A binder for this site, on a glyoxalase/bleomycin resistance/dioxygenase family protein from the Terrabacteria group, must cover methionine, leucine and tyrosine side chains while accommodating the loop backbone and charged residues around them. All structures and binding outcomes here come from computation, not measurement.

Target sequence: MRDHDDVGGSMFDSTRAFGSFAVPDTEVALDFYRNTLGLDVVPVPGMEGYGLIRIELGADRSILVYPKPDHEPAVFTVLNLVVDDIDAAVDELGRRGVAMLRYEGFDQDEKGIARGEGPMVAWFTDPAGNVIGLIQE

Starting minibinder: SEELEKAIKEIQKKLRNGEKSEEKLEEYYKEAKKFSDEYKKMKKEDPLSKEVIEFWDALFEFLIDIIVFAEELKNQ

The predicted pose of the binder on its target:
Amino acid sequence: MRDHDDVGGSMFDSTRAFGSFAVPDTEVALDFYRNTLGLDVVPVPGMEGYGLIRIELGADRSILVYPKPDHEPAVFTVLNLVVDDIDAAVDELGRRGVAMLRYEGFDQDEKGIARGEGPMVAWFTDPAGNVIGLIQE
Amino acid sequence: SEELEKAIKEIQKKLRNGEKSEEKLEEYYKEAKKFSDEYKKMKKEDPLSKEVIEFWDALFEFLIDIIVFAEELKNQ
Repeated sequence: MRDHDDVGGSMFDSTRAFGSFAVPDTEVALDFYRNTLGLDVVPVPGMEGYGLIRIELGADRSILVYPKPDHEPAVFTVLNLVVDDIDAAVDELGRRGVAMLRYEGFDQDEKGIARGEGPMVAWFTDPAGNVIGLIQE
Repeated sequence: SEELEKAIKEIQKKLRNGEKSEEKLEEYYKEAKKFSDEYKKMKKEDPLSKEVIEFWDALFEFLIDIIVFAEELKNQ
């Protein structure tokens, strides 16, 4: 038995919401997110031939990554990753060929880590130029 | 082409307004494959033309509709 009123009684089912962002080539993106970042990346079921992939975030949450031939990266962060040790994460990413972004006039140390009273943060890009954040709470 | 984009939009209307069933889902996967094959031909000839970009945008929206349709069937 299905209850259509549950959908009509709530504007959104946030338990099934997902984020998304584009790249020009999801084969390149799949390699980066899976092999360089070590994230759980799988094709969307039934969509294997269309290049739609998702990054599994746990708790049945995911982010859709899709191809867009005319993709142009934004200047804002599309994904934030929480780490236990941002110094170790930045060093390991550097060994894997991923450099942290540096912003002129922004208070970042020599590794590109912004340190302060709150969370420590750093930023890098995927191969498409999308900005990814690292956060140590 | 405009004709292909119109065909996608017509099928999207059917999907959004029609009954949910496994038989219909299979039909939509089959339609998506036909459109995807045409997209690949267009992309090979001129990968970044306005026509290719607009057709992909339309096809992508249809693929999202199919994903949502499939998820709704799982919850029935």

The 76-residue binder meets the target mainly through its second and third helices. All mutations are in the binder, and each design is built on and compared with the incumbent, the best design so far.

Problem. What follows from mutating tryptophan 56 to isoleucine and glutamine 76 to tyrosine?

Solution. Predicted binding is far weaker, and no reliable complex emerges. In the incumbent, third-helix Trp56 lies against target Pro67 and Pro69 and hydrogen-bonds to the former's backbone. Isoleucine's side chain cannot make that bond, a likelier cause than replacing terminal Gln76, which has no lasting contact.

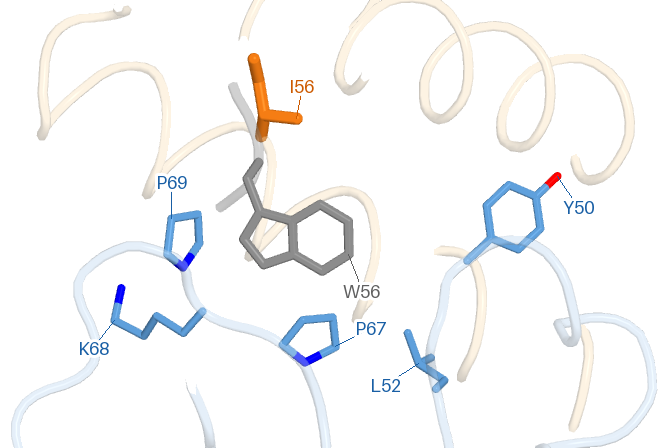
Tryptophan 56 to isoleucine, overlaid on the earlier pose near target Pro67 and Pro69, with the old side chain gray, the new orange and target residues blue. In every panel, a dashed line is a polar contact in that particular model; the description keeps to bonds found in a majority of the models.

Problem. How do phenylalanine 60 to tyrosine and leucine 63 to tryptophan fare?

Solution. They make predicted binding much weaker. On the third helix, Phe60 meets target Leu52, Leu64 and Tyr66, and Leu63 meets target Met47, Tyr50 and Leu52. The variant cannot be placed confidently, perhaps because this hydrophobic patch lacks room for the additions.

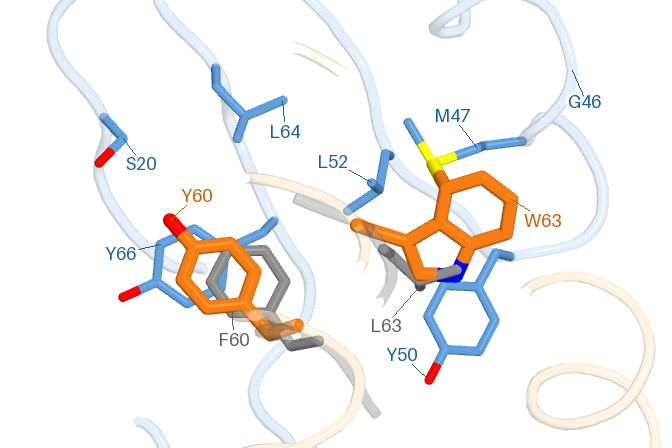
Phenylalanine 60 to tyrosine and leucine 63 to tryptophan, near target Met47, Leu52 and Tyr66.

Problem. What about alanine 32 to tyrosine, isoleucine 53 to lysine, phenylalanine 60 to glutamine and isoleucine 66 to methionine?

Solution. Predicted binding is far weaker, with no trustworthy pose. Ala32, Ile53 and Ile66 originally touch target Tyr50, Asp70 and Met47, respectively. Polar glutamine may suit Phe60's greasy surroundings poorly, but no mutation is isolated.

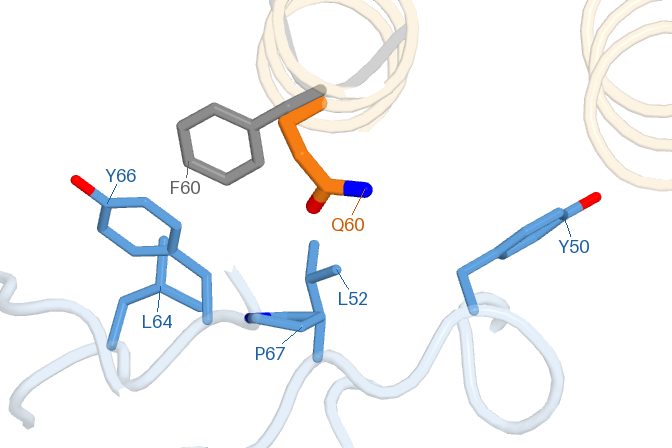
Phenylalanine 60 to glutamine, overlaid on the earlier pose near target Leu64 and Tyr66.

Problem. A design changes lysine 33 to tryptophan, isoleucine 53 to arginine, isoleucine 66 to valine and asparagine 75 to glutamate. What happens?

Solution. Much weaker binding is predicted. In the incumbent, second-helix Lys33 hydrogen-bonds through its backbone to target Tyr50. A bulky ring there or altered packing at either isoleucine could be responsible, but the pose is too uncertain to tell.

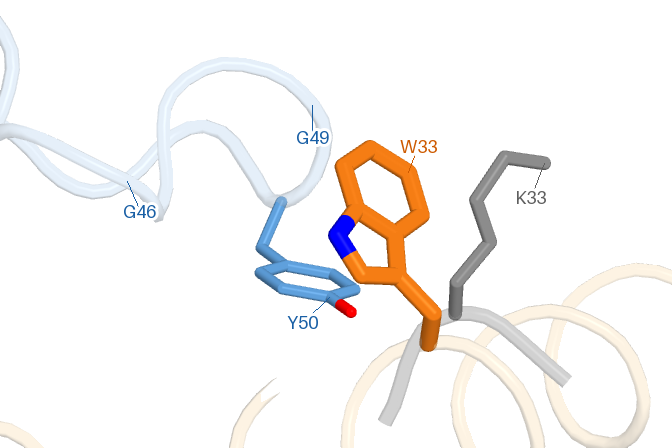
Lysine 33 to tryptophan, beside target Gly49 and Tyr50.

Problem. What is the effect of serine 36 to glycine, isoleucine 66 to valine, isoleucine 67 to leucine and glutamine 76 to leucine?

Solution. Predicted binding is weaker. Val66 and Leu67 preserve the contacts around target Met47, and Leu76 stays free, but Gly36 only grazes target Tyr50, where serine rested. That loss, or glycine's poor helix propensity, may outweigh contacts gained by binder Tyr29 and Ala32.

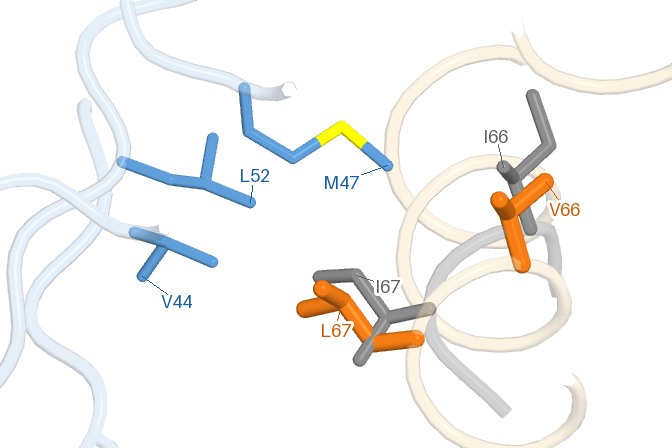
Isoleucine 66 to valine and isoleucine 67 to leucine, near target Val44 and Met47.

Problem. How does the binder respond to lysine 6 to glutamate, lysine 20 to leucine, leucine 48 to lysine and leucine 63 to methionine?

Solution. Its predicted binding weakens. Positions 6 and 20 lie outside the interface, and Met63 keeps leucine's partners. However, loop residue Lys48 largely lets go of target Pro69, and Ile67 loses target Met47, apparently costing more than new contacts elsewhere provide.

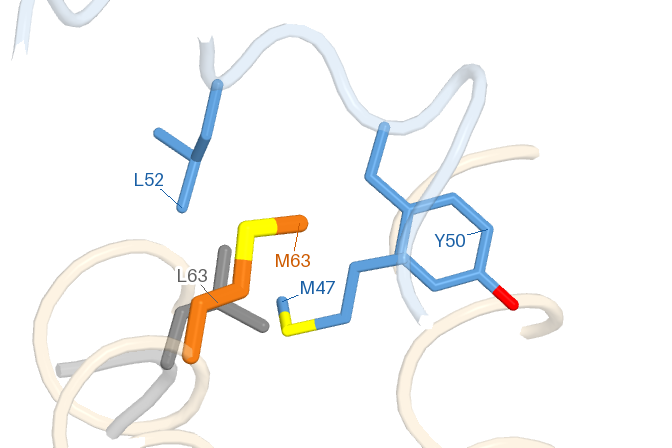
Leucine 63 to methionine, among target Met47, Tyr50 and Leu52.

Problem. What comes of leucine 63 to valine with asparagine 75 to tyrosine?

Solution. Predicted binding becomes far weaker, without a dependable pose. Asn75 only brushes target Arg16, so suspicion falls on valine, which may be too short to span target Met47, Tyr50 and Leu52.

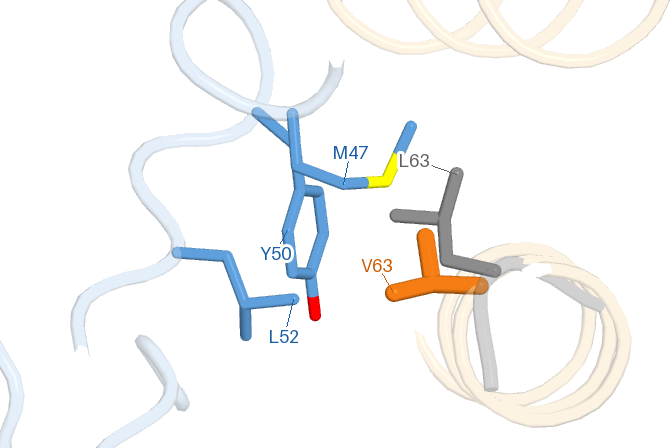
Leucine 63 to valine, among target Met47, Tyr50 and Leu52.

Problem. What do lysine 30 to arginine and glutamate 72 to aspartate do?

Solution. Predicted binding is stronger, and this design becomes the incumbent. On the third helix, Asp72 forms a salt bridge with target Arg16, whereas glutamate had no steady partner. The shorter side chain probably positions the charge better, though Arg30, still out of contact, could contribute indirectly.

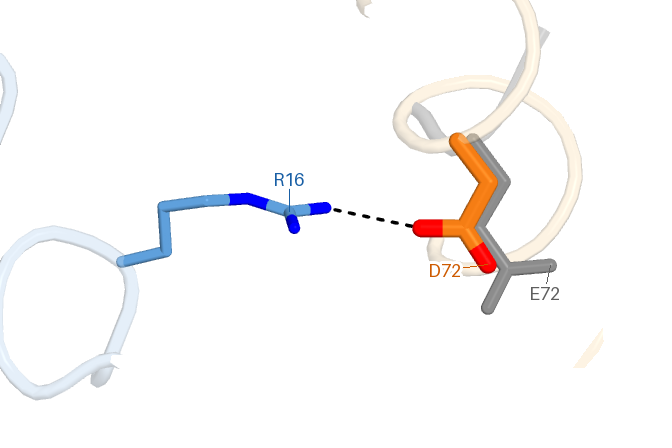
Glutamate 72 to aspartate, beside target Arg16.

Problem. How do isoleucine 66 to leucine and glutamate 71 to glutamine compare with the incumbent?

Solution. They give much weaker predicted binding. Leu66 still rests on target Met47, and position 71, previously unengaged, now skims target Arg16 and Phe18. These contacts do not explain the drop.

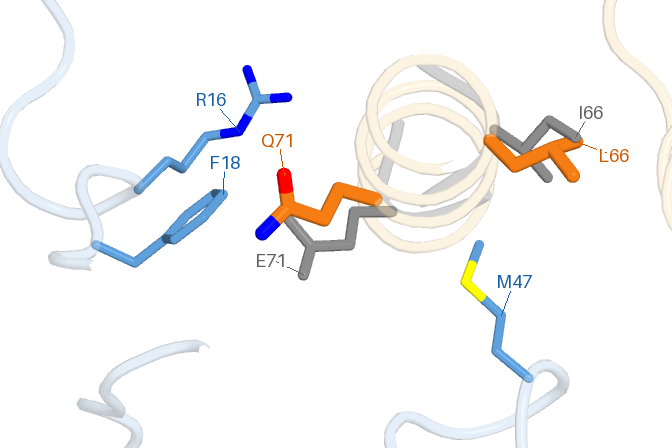
Isoleucine 66 to leucine and glutamate 71 to glutamine, with target Arg16, Phe18 and Met47.

Problem. What results from leucine 48 to tryptophan and asparagine 75 to aspartate?

Solution. Binding is predicted to be far weaker. Trp48 retains the contact with target Pro69, and Asp75 turns a glancing touch on target Arg16 into a salt bridge, so the contacts leave this result unexplained.

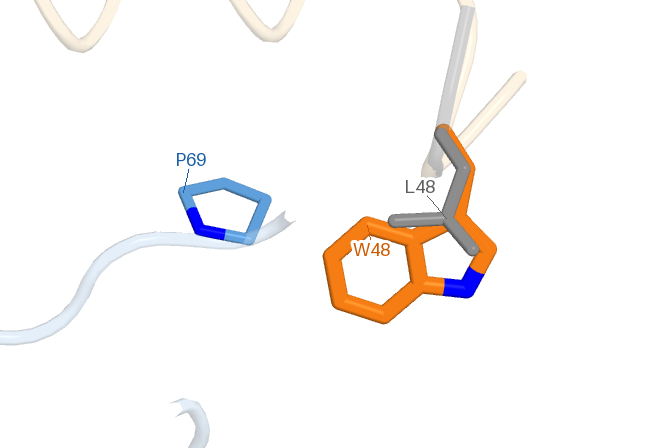
Leucine 48 to tryptophan, beside target Pro69.

Problem. What about serine 36 to tyrosine together with phenylalanine 60 to leucine?

Solution. Stronger binding is predicted, and both mutations carry forward. Second-helix Tyr36 keeps the contact with target Tyr50 and adds a hydrogen bond to the backbone of target Gly49. Leu60 holds target Tyr66 but gives up target Leu64, which binder Ile64 now covers. Glu71 gains a salt bridge to target Arg54, while Trp56 leaves target Pro69. The interface seems to resettle, and neither mutation can take sole credit.

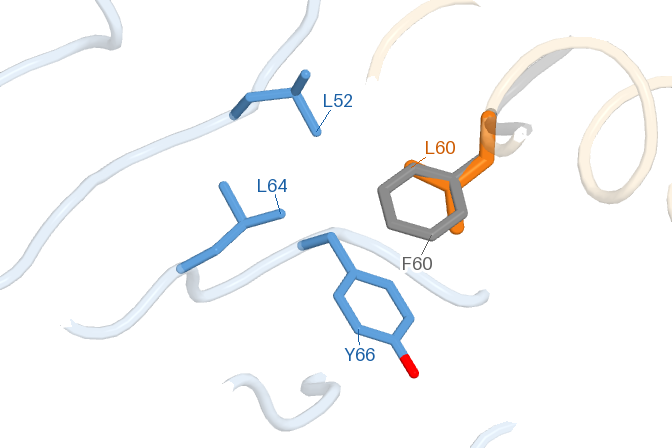
Phenylalanine 60 to leucine, near target Leu52, Leu64 and Tyr66.

Problem. A design combines tyrosine 29 to phenylalanine, tyrosine 36 to alanine, leucine 48 to lysine and leucine 60 to phenylalanine. How does it fare?

Solution. Predicted binding is much weaker. Phe29 keeps tyrosine's contacts with target Gly46 and Met47, and Phe60 regains its starting partners. But Ala36 loses the bond to target Gly49, Lys48 leaves target Pro69, and Ile64 leaves target Leu64, any of which may matter.

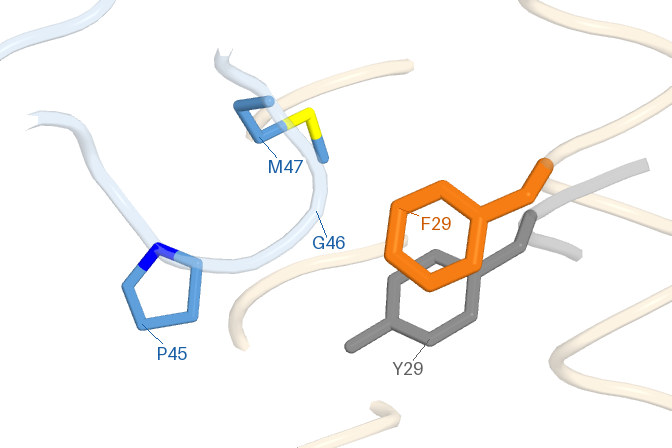
Tyrosine 29 to phenylalanine, near target Gly46 and Met47.

Problem. What follows from tyrosine 29 to arginine, lysine 33 to arginine, aspartate 37 to asparagine and valine 52 to alanine?

Solution. Predicted binding grows stronger, giving a new incumbent. Arg29 gives up target Met47 but hydrogen-bonds to the backbone of target Gly46. Arg33 keeps its backbone bond to target Tyr50, now also lies against that residue, and bonds to the backbone of target Glu48. Long hydrogen-bond donors plausibly suit this loop's carbonyls, although Tyr36 loses its bond to target Gly49. Asn37 and Ala52 make no steady contact, but indirect effects remain possible.

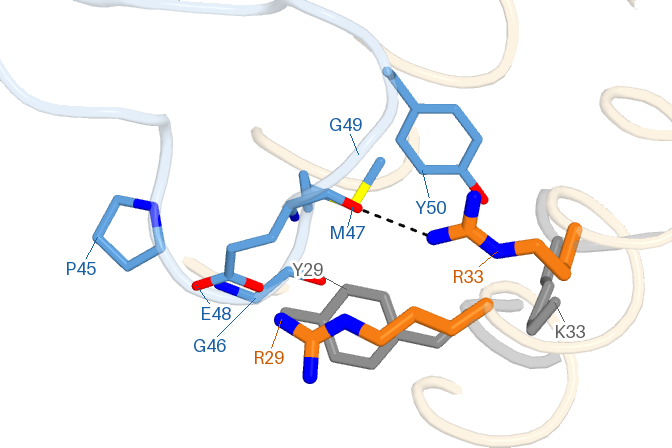
Tyrosine 29 to arginine and lysine 33 to arginine, along target Pro45 through Tyr50.

Problem. What is the effect of leucine 60 to arginine and valine 68 to leucine?

Solution. The pair weakens predicted binding. Position 60 still meets target Tyr66, and position 68 still grazes target Phe18. A charge beside the hydrophobic patch may be costly, and Arg33 also loses its bond to target Glu48.

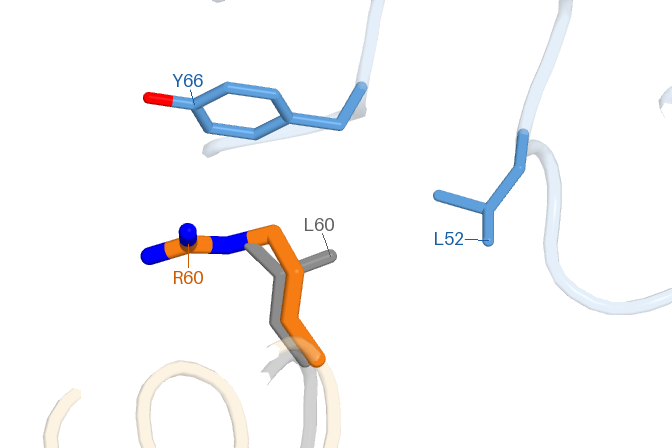
Leucine 60 to arginine, near target Leu52 and Tyr66.

Problem. What happens with tyrosine 36 to threonine and leucine 60 to glutamate?

Solution. Predicted binding is far weaker, and the binder's placement is uncertain. Threonine probably covers target Tyr50 less well than tyrosine, while glutamate brings a charge where leucine lay against target Tyr66.

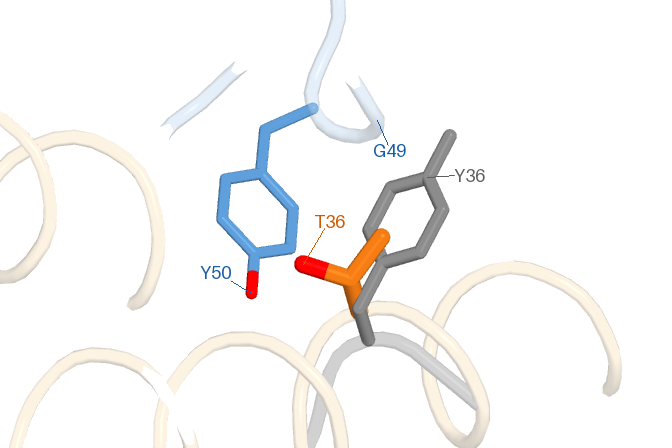
Tyrosine 36 to threonine, beside target Gly49 and Tyr50.

Problem. How do arginine 33 to lysine and asparagine 75 to leucine fare?

Solution. Predicted binding is essentially unchanged, so the incumbent stays. Lys33 retains only the backbone bond to target Tyr50, while Leu75 settles against target Arg16, which asparagine merely brushed. The effects may cancel, or both may be small.

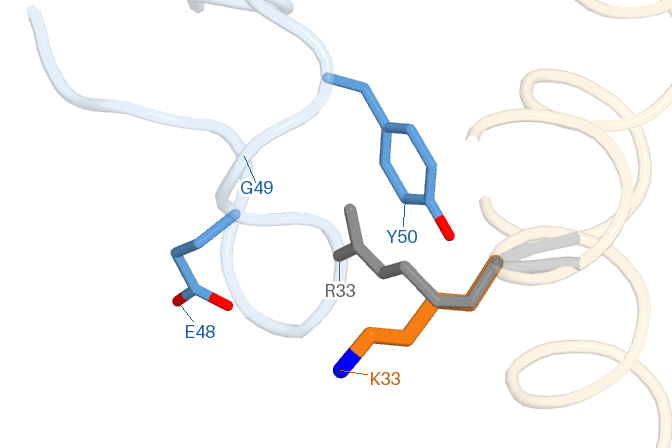
Arginine 33 to lysine, near target Glu48 and Tyr50.

Problem. What comes of aspartate 57 to glutamine and leucine 60 to valine?

Solution. Weaker binding is predicted. Val60 still reaches target Tyr66, but neutral Gln57 forfeits the salt bridge to target Lys68, a plausible cause. Arg33's bond to target Glu48 also disappears.

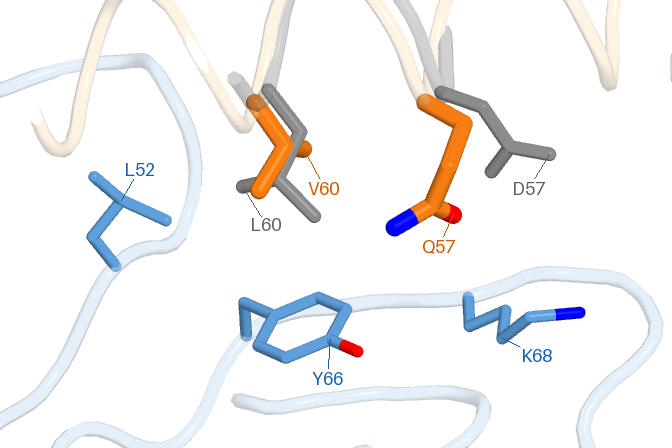
Aspartate 57 to glutamine and leucine 60 to valine, near target Tyr66 and Lys68.

Problem. What about arginine 29 to histidine, arginine 33 to lysine, leucine 63 to isoleucine and glutamate 71 to threonine?

Solution. Predicted binding turns much weaker. Ile63 keeps leucine's partners and His29 meets target Met47, but the backbone bonds to target Gly46 and Glu48 vanish, along with the salt bridge to target Arg54. The combined polar losses may explain the result.

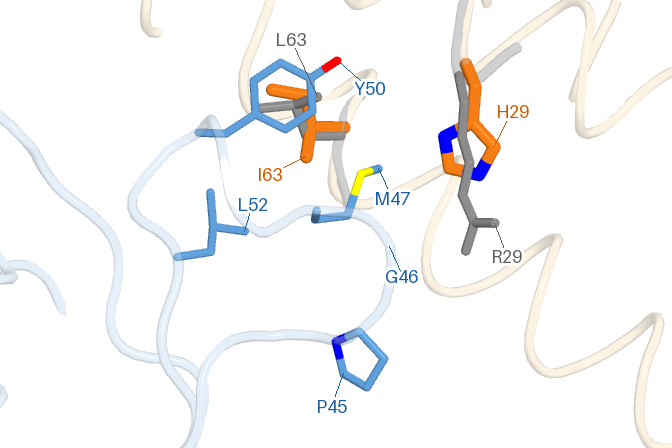
Arginine 29 to histidine and leucine 63 to isoleucine, near target Gly46, Met47 and Tyr50.

Problem. What results from isoleucine 53 to asparagine, aspartate 57 to tyrosine, leucine 60 to methionine and valine 68 to methionine?

Solution. Predicted binding is far weaker, with no convincing complex. In the incumbent, Ile53, Asp57 and Leu60 engage target Asp70, Lys68 and Tyr66, respectively. Exchanging the salt-bridging aspartate for a bulky ring may hurt, but its share is unknown.

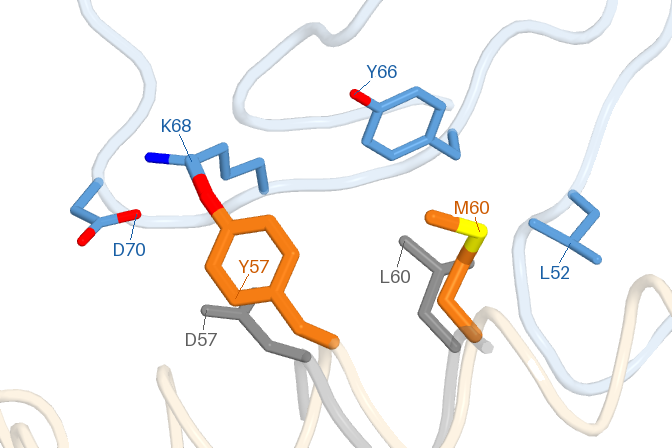
Aspartate 57 to tyrosine and leucine 60 to methionine, near target Tyr66 and Lys68.

The best design overall carries Arg29, Arg30, Arg33, Tyr36, Asn37, Ala52, Leu60 and Asp72. Its interface is confidently modelled, and its predicted binding is far stronger than the starting binder's.

Final sequence: SEELEKAIKEIQKKLRNGEKSEEKLEEYRREARKFYNEYKKMKKEDPLSKEAIEFWDALLEFLIDIIVFAEDLKNQ

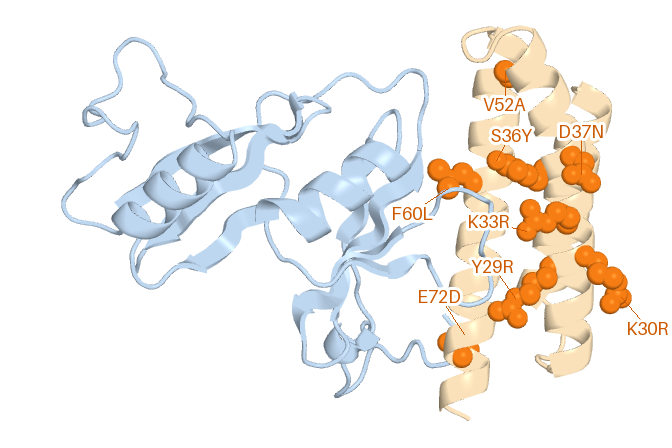
The final complex, with the target pale blue, the binder pale orange and side chains that differ from the start as orange spheres.

Against this target, the predictions favor a hydrophobic third-helix face: Leu60 on target Tyr66, Leu63 among target Met47, Tyr50 and Leu52, and isoleucines 64, 66 and 67 on target Leu64, Met47 and Val44. Nearby, they favor Trp56 bonding to the backbone of target Pro67, with aliphatic Leu48 and Ile53 against target Pro69 and Asp70.

Around that face, they favor acidic Asp57, Glu71 and Asp72 opposite target Lys68, Arg54 and Arg16, long donors at binder positions 29 and 33 for the target's loop backbone, and Tyr36 against target Tyr50. They disfavor charge at binder position 60 and replacement of Leu48, Ile53, Trp56, Asp57, Leu63 or Ile66. Because every design combines mutations, each single-position preference remains an inference.